User: The target is a bacterial DUF302 domain-containing protein: MFAITVDMNMSVEQAIAQLRQSLQKEKMGIVSEIDFQATMKEKLNHSIPPYFLLGICGPGYAKRVIDADPDMGALLPCSCAVFETSTGKSRIAIQHPDVVAAQTDKADIKAAMKEALEALQRVAVELRG

The starting design is an 87-residue minibinder: DKKMDKKFAKMLKKEEKKAKKLAKKFKDPKHRKKFENFFKNLRKTVIESFKSAKRQGASSEYLQDKIERAEKSFKSFFAQYEKKYLN

The two are predicted to dock like this:
Amino acid sequence: MFAITVDMNMSVEQAIAQLRQSLQKEKMGIVSEIDFQATMKEKLNHSIPPYFLLGICGPGYAKRVIDADPDMGALLPCSCAVFETSTGKSRIAIQHPDVVAAQTDKADIKAAMKEALEALQRVAVELRG
Amino acid sequence: DKKMDKKFAKMLKKEEKKAKKLAKKFKDPKHRKKFENFFKNLRKTVIESFKSAKRQGASSEYLQDKIERAEKSFKSFFAQYEKKYLN
């Protein structure tokens, strides 16, 4: 399982706003946002429903990962997709920290990713209401 | 481009005025704080979404659609909080 997923009864914009708020409680934030719908239309003349690619970062976790192995920055920030599933409904898909943890034997990185997983599980519980 | 920026800023000012007006109607400070916090996060999300669309090269037509989507998102949020916390 590469993602923690949450179905939302709200627009993509409202879902991202709620995600941003929940992440803040866990000392995490959204550090990058790509309007993928705009990318598809502009680059390929291809129409899709609202779809965002987000980068999620807890700076404390990121510091521990990079300090232990700077090459691991290739896997950061953790990806998150938020997209429309139907009118007024959306879905959040957050990269599971085990995706990063599985790429290394370094205990410091595995510990940081376990703590990040616990934080994201609390975020998911809060989003589900 | 500059025309869309002005339209976007005007829409945000309008929604901010509506939010301030509605916030005064919440008698319970706890409900008012929840409303104000969510408005702040929705406003930030709408701003970052508009900026991202511009960085991706979005047309004026697409940016106009983004403004309209933002207006609908604010309207839905206001209605939801009115229904839940105001009689």
């Amino acid at each position: 399982m590469f993602a923690i997923t949450v179905d939302m009864n709200m627009s993509v914009e409202q879902a991202i706003a709620q995600l941003r708020q929940s992440l803040q409680k866990e000392k995490m934030g959204i550090v990058s946002e790509i309007d993928f719908q705009a990318t598809m239309k502009e680059k390929l003349n291809h129409s899709i429903p609202p779809y965002f690619l987000l980068g999620i970062c807890g700076p404390g976790y990121a510091k521990r990962v990079i300090d232990a192995d700077p090459d691991m920055g290739a896997l950061l920030p953790c990806s998150c997709a938020v997209f429309e599933t139907s009118t007024g409904k959306s879905r959040i898909a957050i990269q599971h920290p085990d995706v990063v943890a599985a790429q290394t034997d370094k205990a410091d990185i595995k510990a940081a990713m376990k703590e990040a997983l616990e934080a994201l599980q609390r975020v998911a519980v809060e989003l589900r209401g | 481009d500059k025309k869309m920026d002005k339209k976007f800023a005007k829409m945000l000012k309008k929604e901010e005025k509506k939010a301030k007006k509605l916030a005064k109607k919440f008698k319970d400070p706890k409900h008012r704080k929840k409303f104000e916090n969510f408005f702040k996060n929705l406003r930030k999300t709408v701003i970052e979404s508009f900026k991202s669309a511009k960085r991706q090269g979005a047309s004026s037509e697409y940016l106009q659609d983004k403004i309209e989507r933002a207006e609908k998102s604010f309207k839905s949020f206001f209605a939801q909080y009115e229904k839940k916390y105001l009689n």

Where do they meet?

Expert: The binder's second helix runs across target E13, Q14, A17, R20 and Q21, then over strand residues E33, D35 and F52. Its third helix reaches target S11, E13, D35, Q37 and A38. All structures and effects on binding here are computed predictions, not laboratory measurements. Each step edits the binder and is compared with the reference, the best design so far.

User: What does K44→G do?

Expert: Predicted binding is weaker. Binder K44, in the second helix, lies against target R20 despite their like charges. With glycine, no reliable binding arrangement emerges, perhaps because glycine offers no packing and destabilizes helices. The starting design remains the reference.

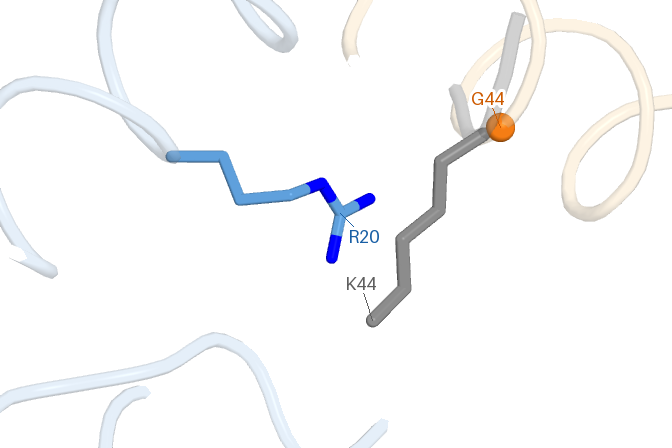
K44→G beside target R20, with the old side chain gray, the new one orange and target residues blue. In every panel, a dashed line is a polar contact in that particular model; the text counts only contacts that most of the models share.

User: And S73→A, in the third helix?

Expert: It scores above the start and becomes the reference. Serine hydrogen-bonds to target S11, whereas alanine only grazes S11, E13 and Q14. Meanwhile, binder R69 settles against target E13, and the binder's F38 backbone bonds to target Q21. Alanine's preference for helices may outweigh the lost bond.

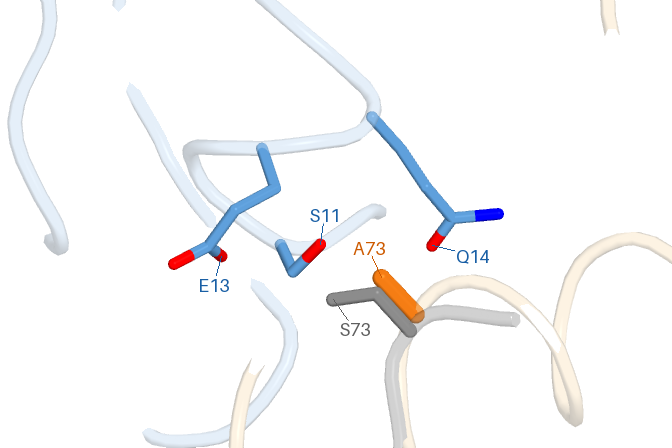
S73→A with target S11, E13 and Q14.

User: What about E48→N?

Expert: The edit is predicted to be neutral and is not kept. In the second helix, it replaces a like-charge contact with target E33 by a hydrogen bond. However, binder T45 and Q56 lose their packing on target A17 and A38, respectively, which may cancel the gain.

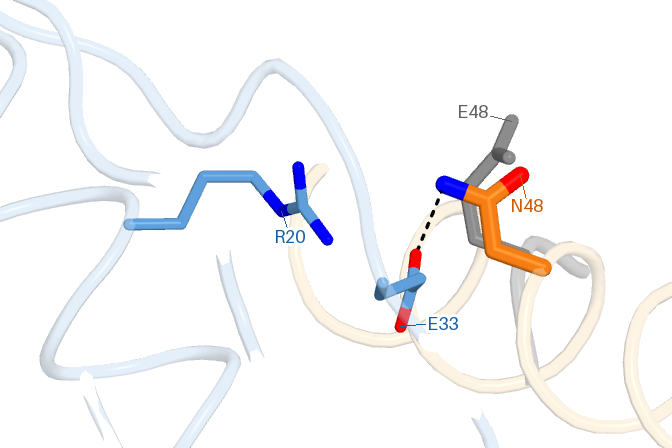
E48→N with target R20 and E33.

User: Does E82→K matter?

Expert: Predicted affinity is about the same, so E82 stays. Neither side chain makes lasting contact with the target from this third-helix position, which may be why reversing the charge matters little.

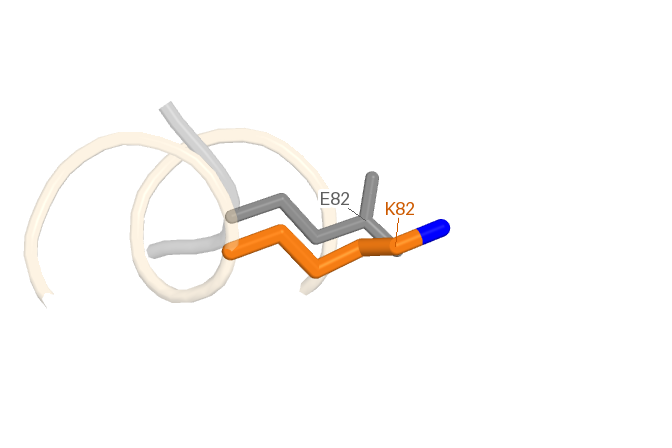
E82→K, with no target residue near enough to draw.

User: How does L42→D fare?

Expert: The modelled interface deteriorates sharply. Binder L42, in the second helix, rests on target E13 and A17, while the aspartate variant has no dependable placement. A carboxylate probably suits neither the nonpolar alanine nor the negative glutamate. Leucine stays.

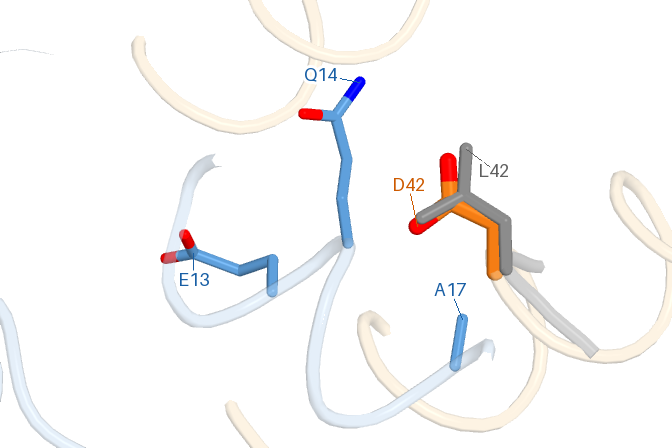
L42→D with target E13, Q14 and A17.

User: What happens next door with N41→Q?

Expert: Predicted affinity is lower, so N41 is retained. Asparagine touches target A17, R20 and Q21 and hydrogen-bonds to Q21 and Q24. Glutamine keeps only the packing on A17 and Q21, and the binder's F38 backbone bond also goes. The extra methylene seems to misplace the amide.

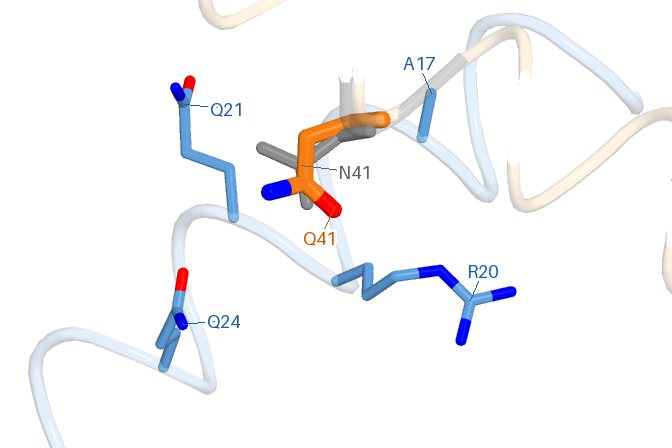
N41→Q with target A17, R20, Q21 and Q24.

User: And Y62→F, in the third helix?

Expert: It scores level with the reference, which keeps Y62. Phenylalanine gives up tyrosine's hydrogen bonds to target D35 and Q37 but still covers D35, Q37 and A38. Binder R69 also gains a salt bridge to target E84. The ring appears to matter more than the hydroxyl.

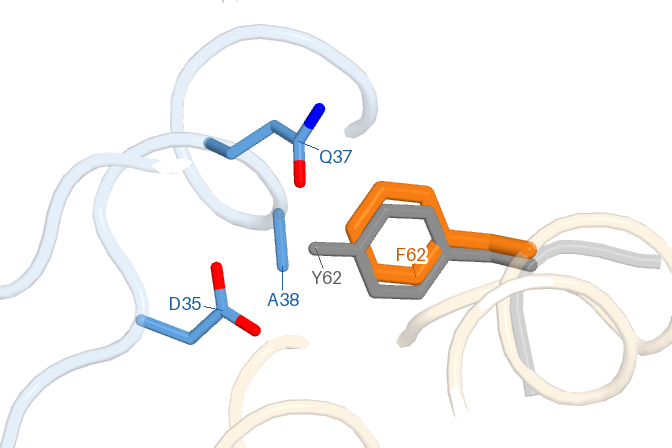
Y62→F with target D35, Q37 and A38.

User: What does L42→Y give?

Expert: Predicted binding is much weaker, and the edit is dropped. Leucine's fit against target E13 and A17 gives way to an uncertain complex. Together with the aspartate result, this suggests a snug nonpolar site that tolerates neither charge nor a bulky ring.

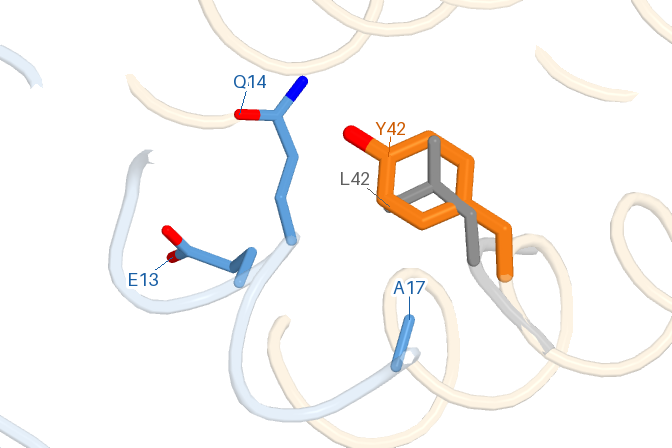
L42→Y with target E13, Q14 and A17.

User: How about Y62→W?

Expert: This is predicted to be deleterious, leaving the reference unchanged. Tryptophan touches target Q37 and K41, losing tyrosine's hydrogen bonds and its packing on D35 and A38. Binder Q56 also leaves target A38. The larger ring may not fit the same spot.

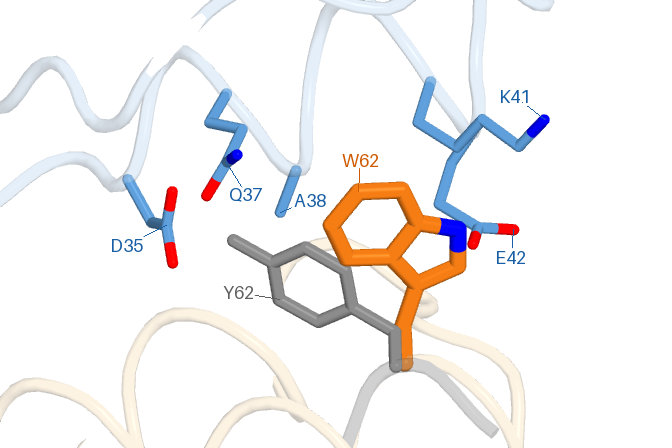
Y62→W with target D35, Q37, A38 and K41.

User: And Y62→R?

Expert: It scores below the reference and is set aside. Arginine touches only target K41 and forms no salt bridge with D35. Of the residues tried here, only tyrosine and phenylalanine cover target D35, Q37 and A38, suggesting that a six-membered ring suits this patch.

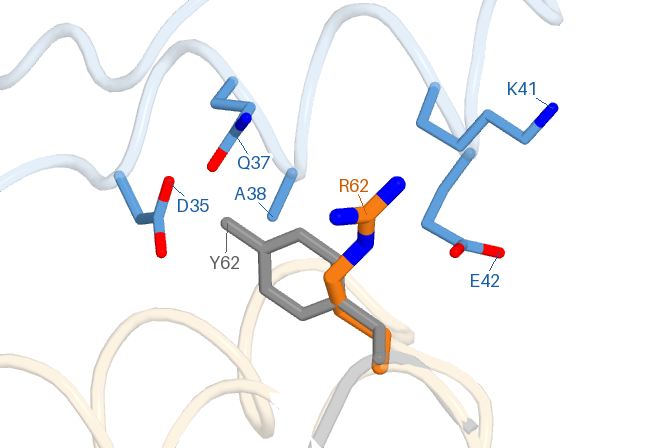
Y62→R with target D35, Q37, A38 and K41.

User: What follows from S49→N, in the second helix?

Expert: Predicted binding is stronger, and the new reference carries S73→A/S49→N. Both serine and asparagine lie against target F52. Elsewhere, binder S76 gains a hydrogen bond to target Q14 and binder E48 moves off the like-charged target E33, although the F38 backbone bond is lost. The benefit may come from these shifts.

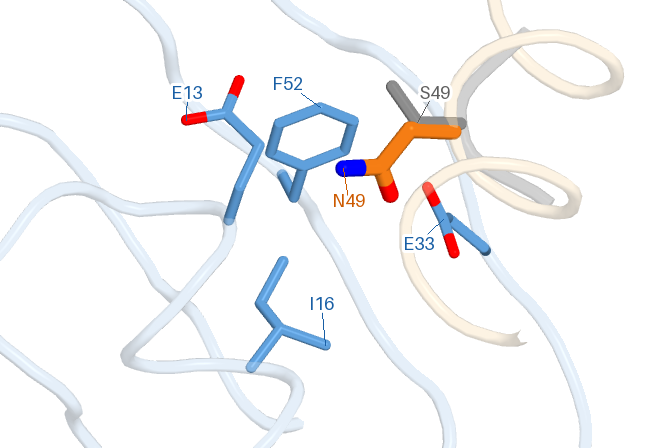
S49→N with target E13, I16, E33 and F52.

User: What about N49→V?

Expert: Predicted affinity is far lower, so N49 stays. Valine still meets target F52, but binder S52 stops packing on target E33 and binder R55 loses its bond to that residue's backbone. New contacts, including one from binder Q56 to the target D35 backbone, do not compensate. A branched nonpolar side chain may shift the helix at this partly polar spot.

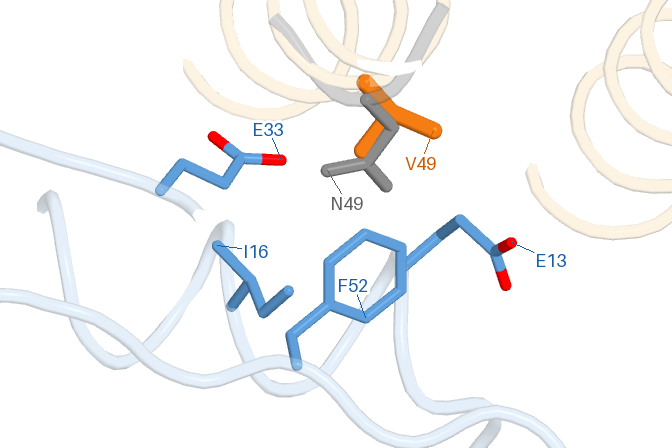
N49→V with target E13, I16, E33 and F52.

User: How does E48→N behave on this reference?

Expert: The modelled interface deteriorates greatly, and E48 is kept. Glutamate now only brushes target R20 and E33. Asparagine again hydrogen-bonds to E33, while binder K44 comes near the like-charged target R20. These contacts hardly explain so large a drop. Still, an edit that is neutral beside binder S49 is predicted to be costly beside N49, so context matters.

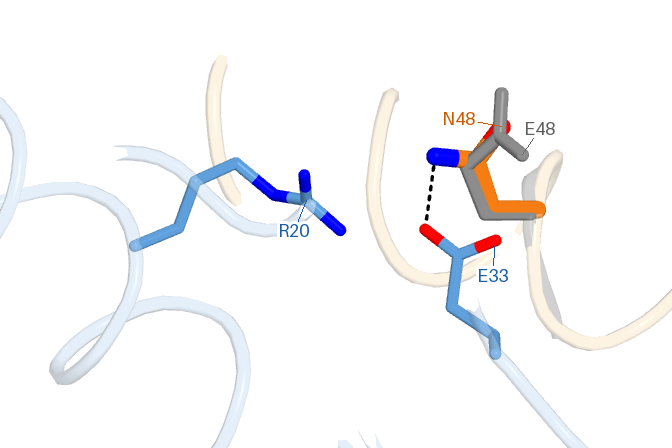
E48→N with target R20 and E33, on the reference containing N49.

User: And S52→T, further along that helix?

Expert: The edit is predicted to be beneficial and joins the reference. Serine bonds to the backbone of target E33 and D35 and packs on E33. Threonine hydrogen-bonds to E33 and spreads its packing over E33, I34 and D35, so the added methyl plausibly fills space along the strand. Binder V46 also gains contact with target E13.

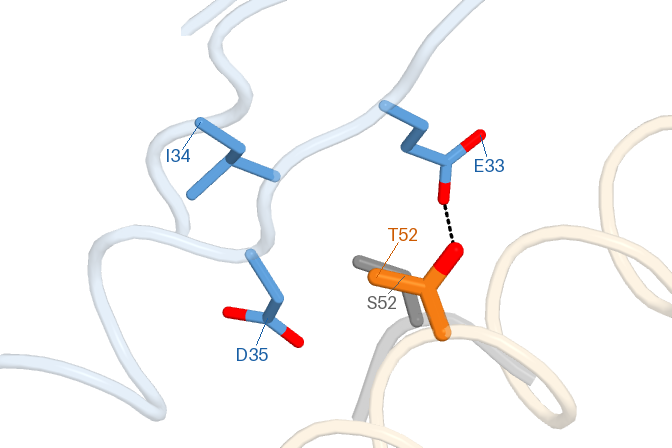
S52→T with target E33, I34 and D35.

User: What does E48→D change?

Expert: Predicted binding is essentially unchanged, so the reference stands. Glutamate makes only glancing contact, whereas aspartate forms a salt bridge with target R20 but sits near target E33. Attraction and repulsion may offset each other.

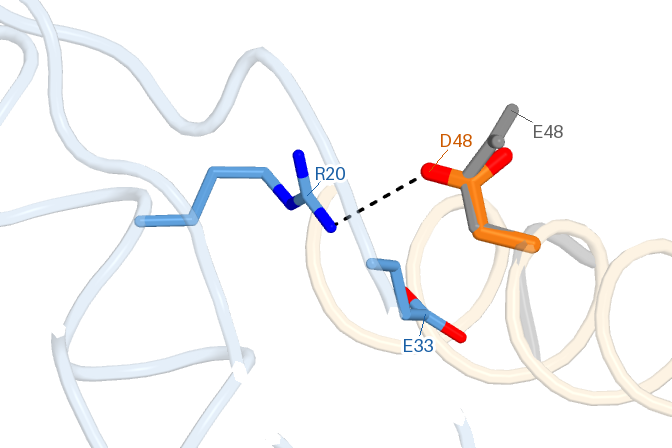
E48→D with target R20 and E33.

User: What about F77→T, in the third helix?

Expert: Predicted affinity is higher, and the edit is carried forward. Phenylalanine scarcely reaches target Q14, while threonine hydrogen-bonds to it. Binder Q80 now bonds to Q14 too, and the binder's F38 backbone regains its bond to target Q21, though binder L42 loses contact with Q14. A small polar group seems a better partner for this amide.

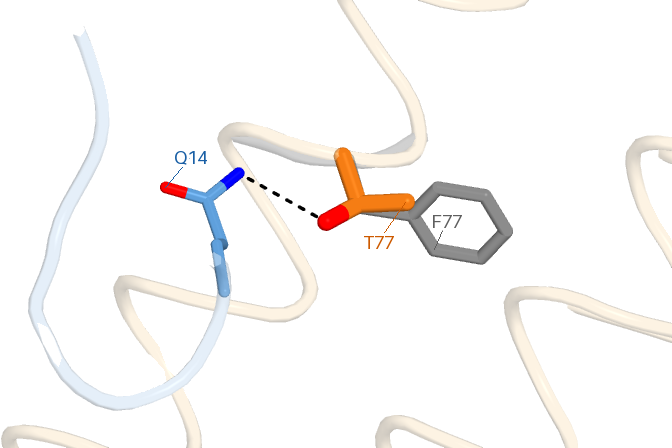
F77→T with target Q14.

User: Which design is best overall?

Expert: The one carrying S49→N/S52→T/S73→A/F77→T, which scores far above the start and has a confidently predicted interface: DKKMDKKFAKMLKKEEKKAKKLAKKFKDPKHRKKFENFFKNLRKTVIENFKTAKRQGASSEYLQDKIERAEKAFKSTFAQYEKKYLN

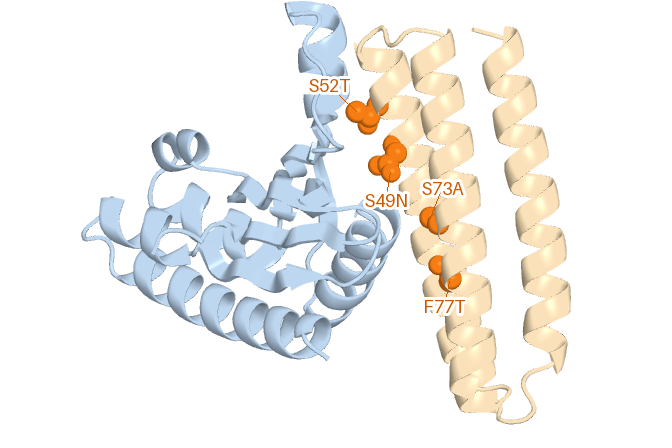
The final complex, with the target pale blue, the binder pale orange and side chains that differ from the start as orange spheres.

User: What does this target want from a binder?

Expert: Against the target helix spanning E13 to Q21, the predictions favor a medium-sized nonpolar leucine at binder position 42, a short amide at 41, lysine over glycine at 44 and a small alanine at 73. Target Q14 suits hydrogen-bonding partners, supplied by binder S76, T77 and Q80.

Along the target strands, they favor compact polar residues: binder N49 against target F52 and E33, and binder T52 across target E33 to D35. Binder position 62 prefers tyrosine or phenylalanine over target D35, Q37 and A38. Binder F38 and T45 add packing, and K66 and R69 form salt bridges with target D35, E13 and E84, though no step tests these four.

The predictions argue against aspartate or tyrosine at binder position 42, glutamine at 41, tryptophan or arginine at 62, valine at 49, and asparagine at 48 once N49 is present.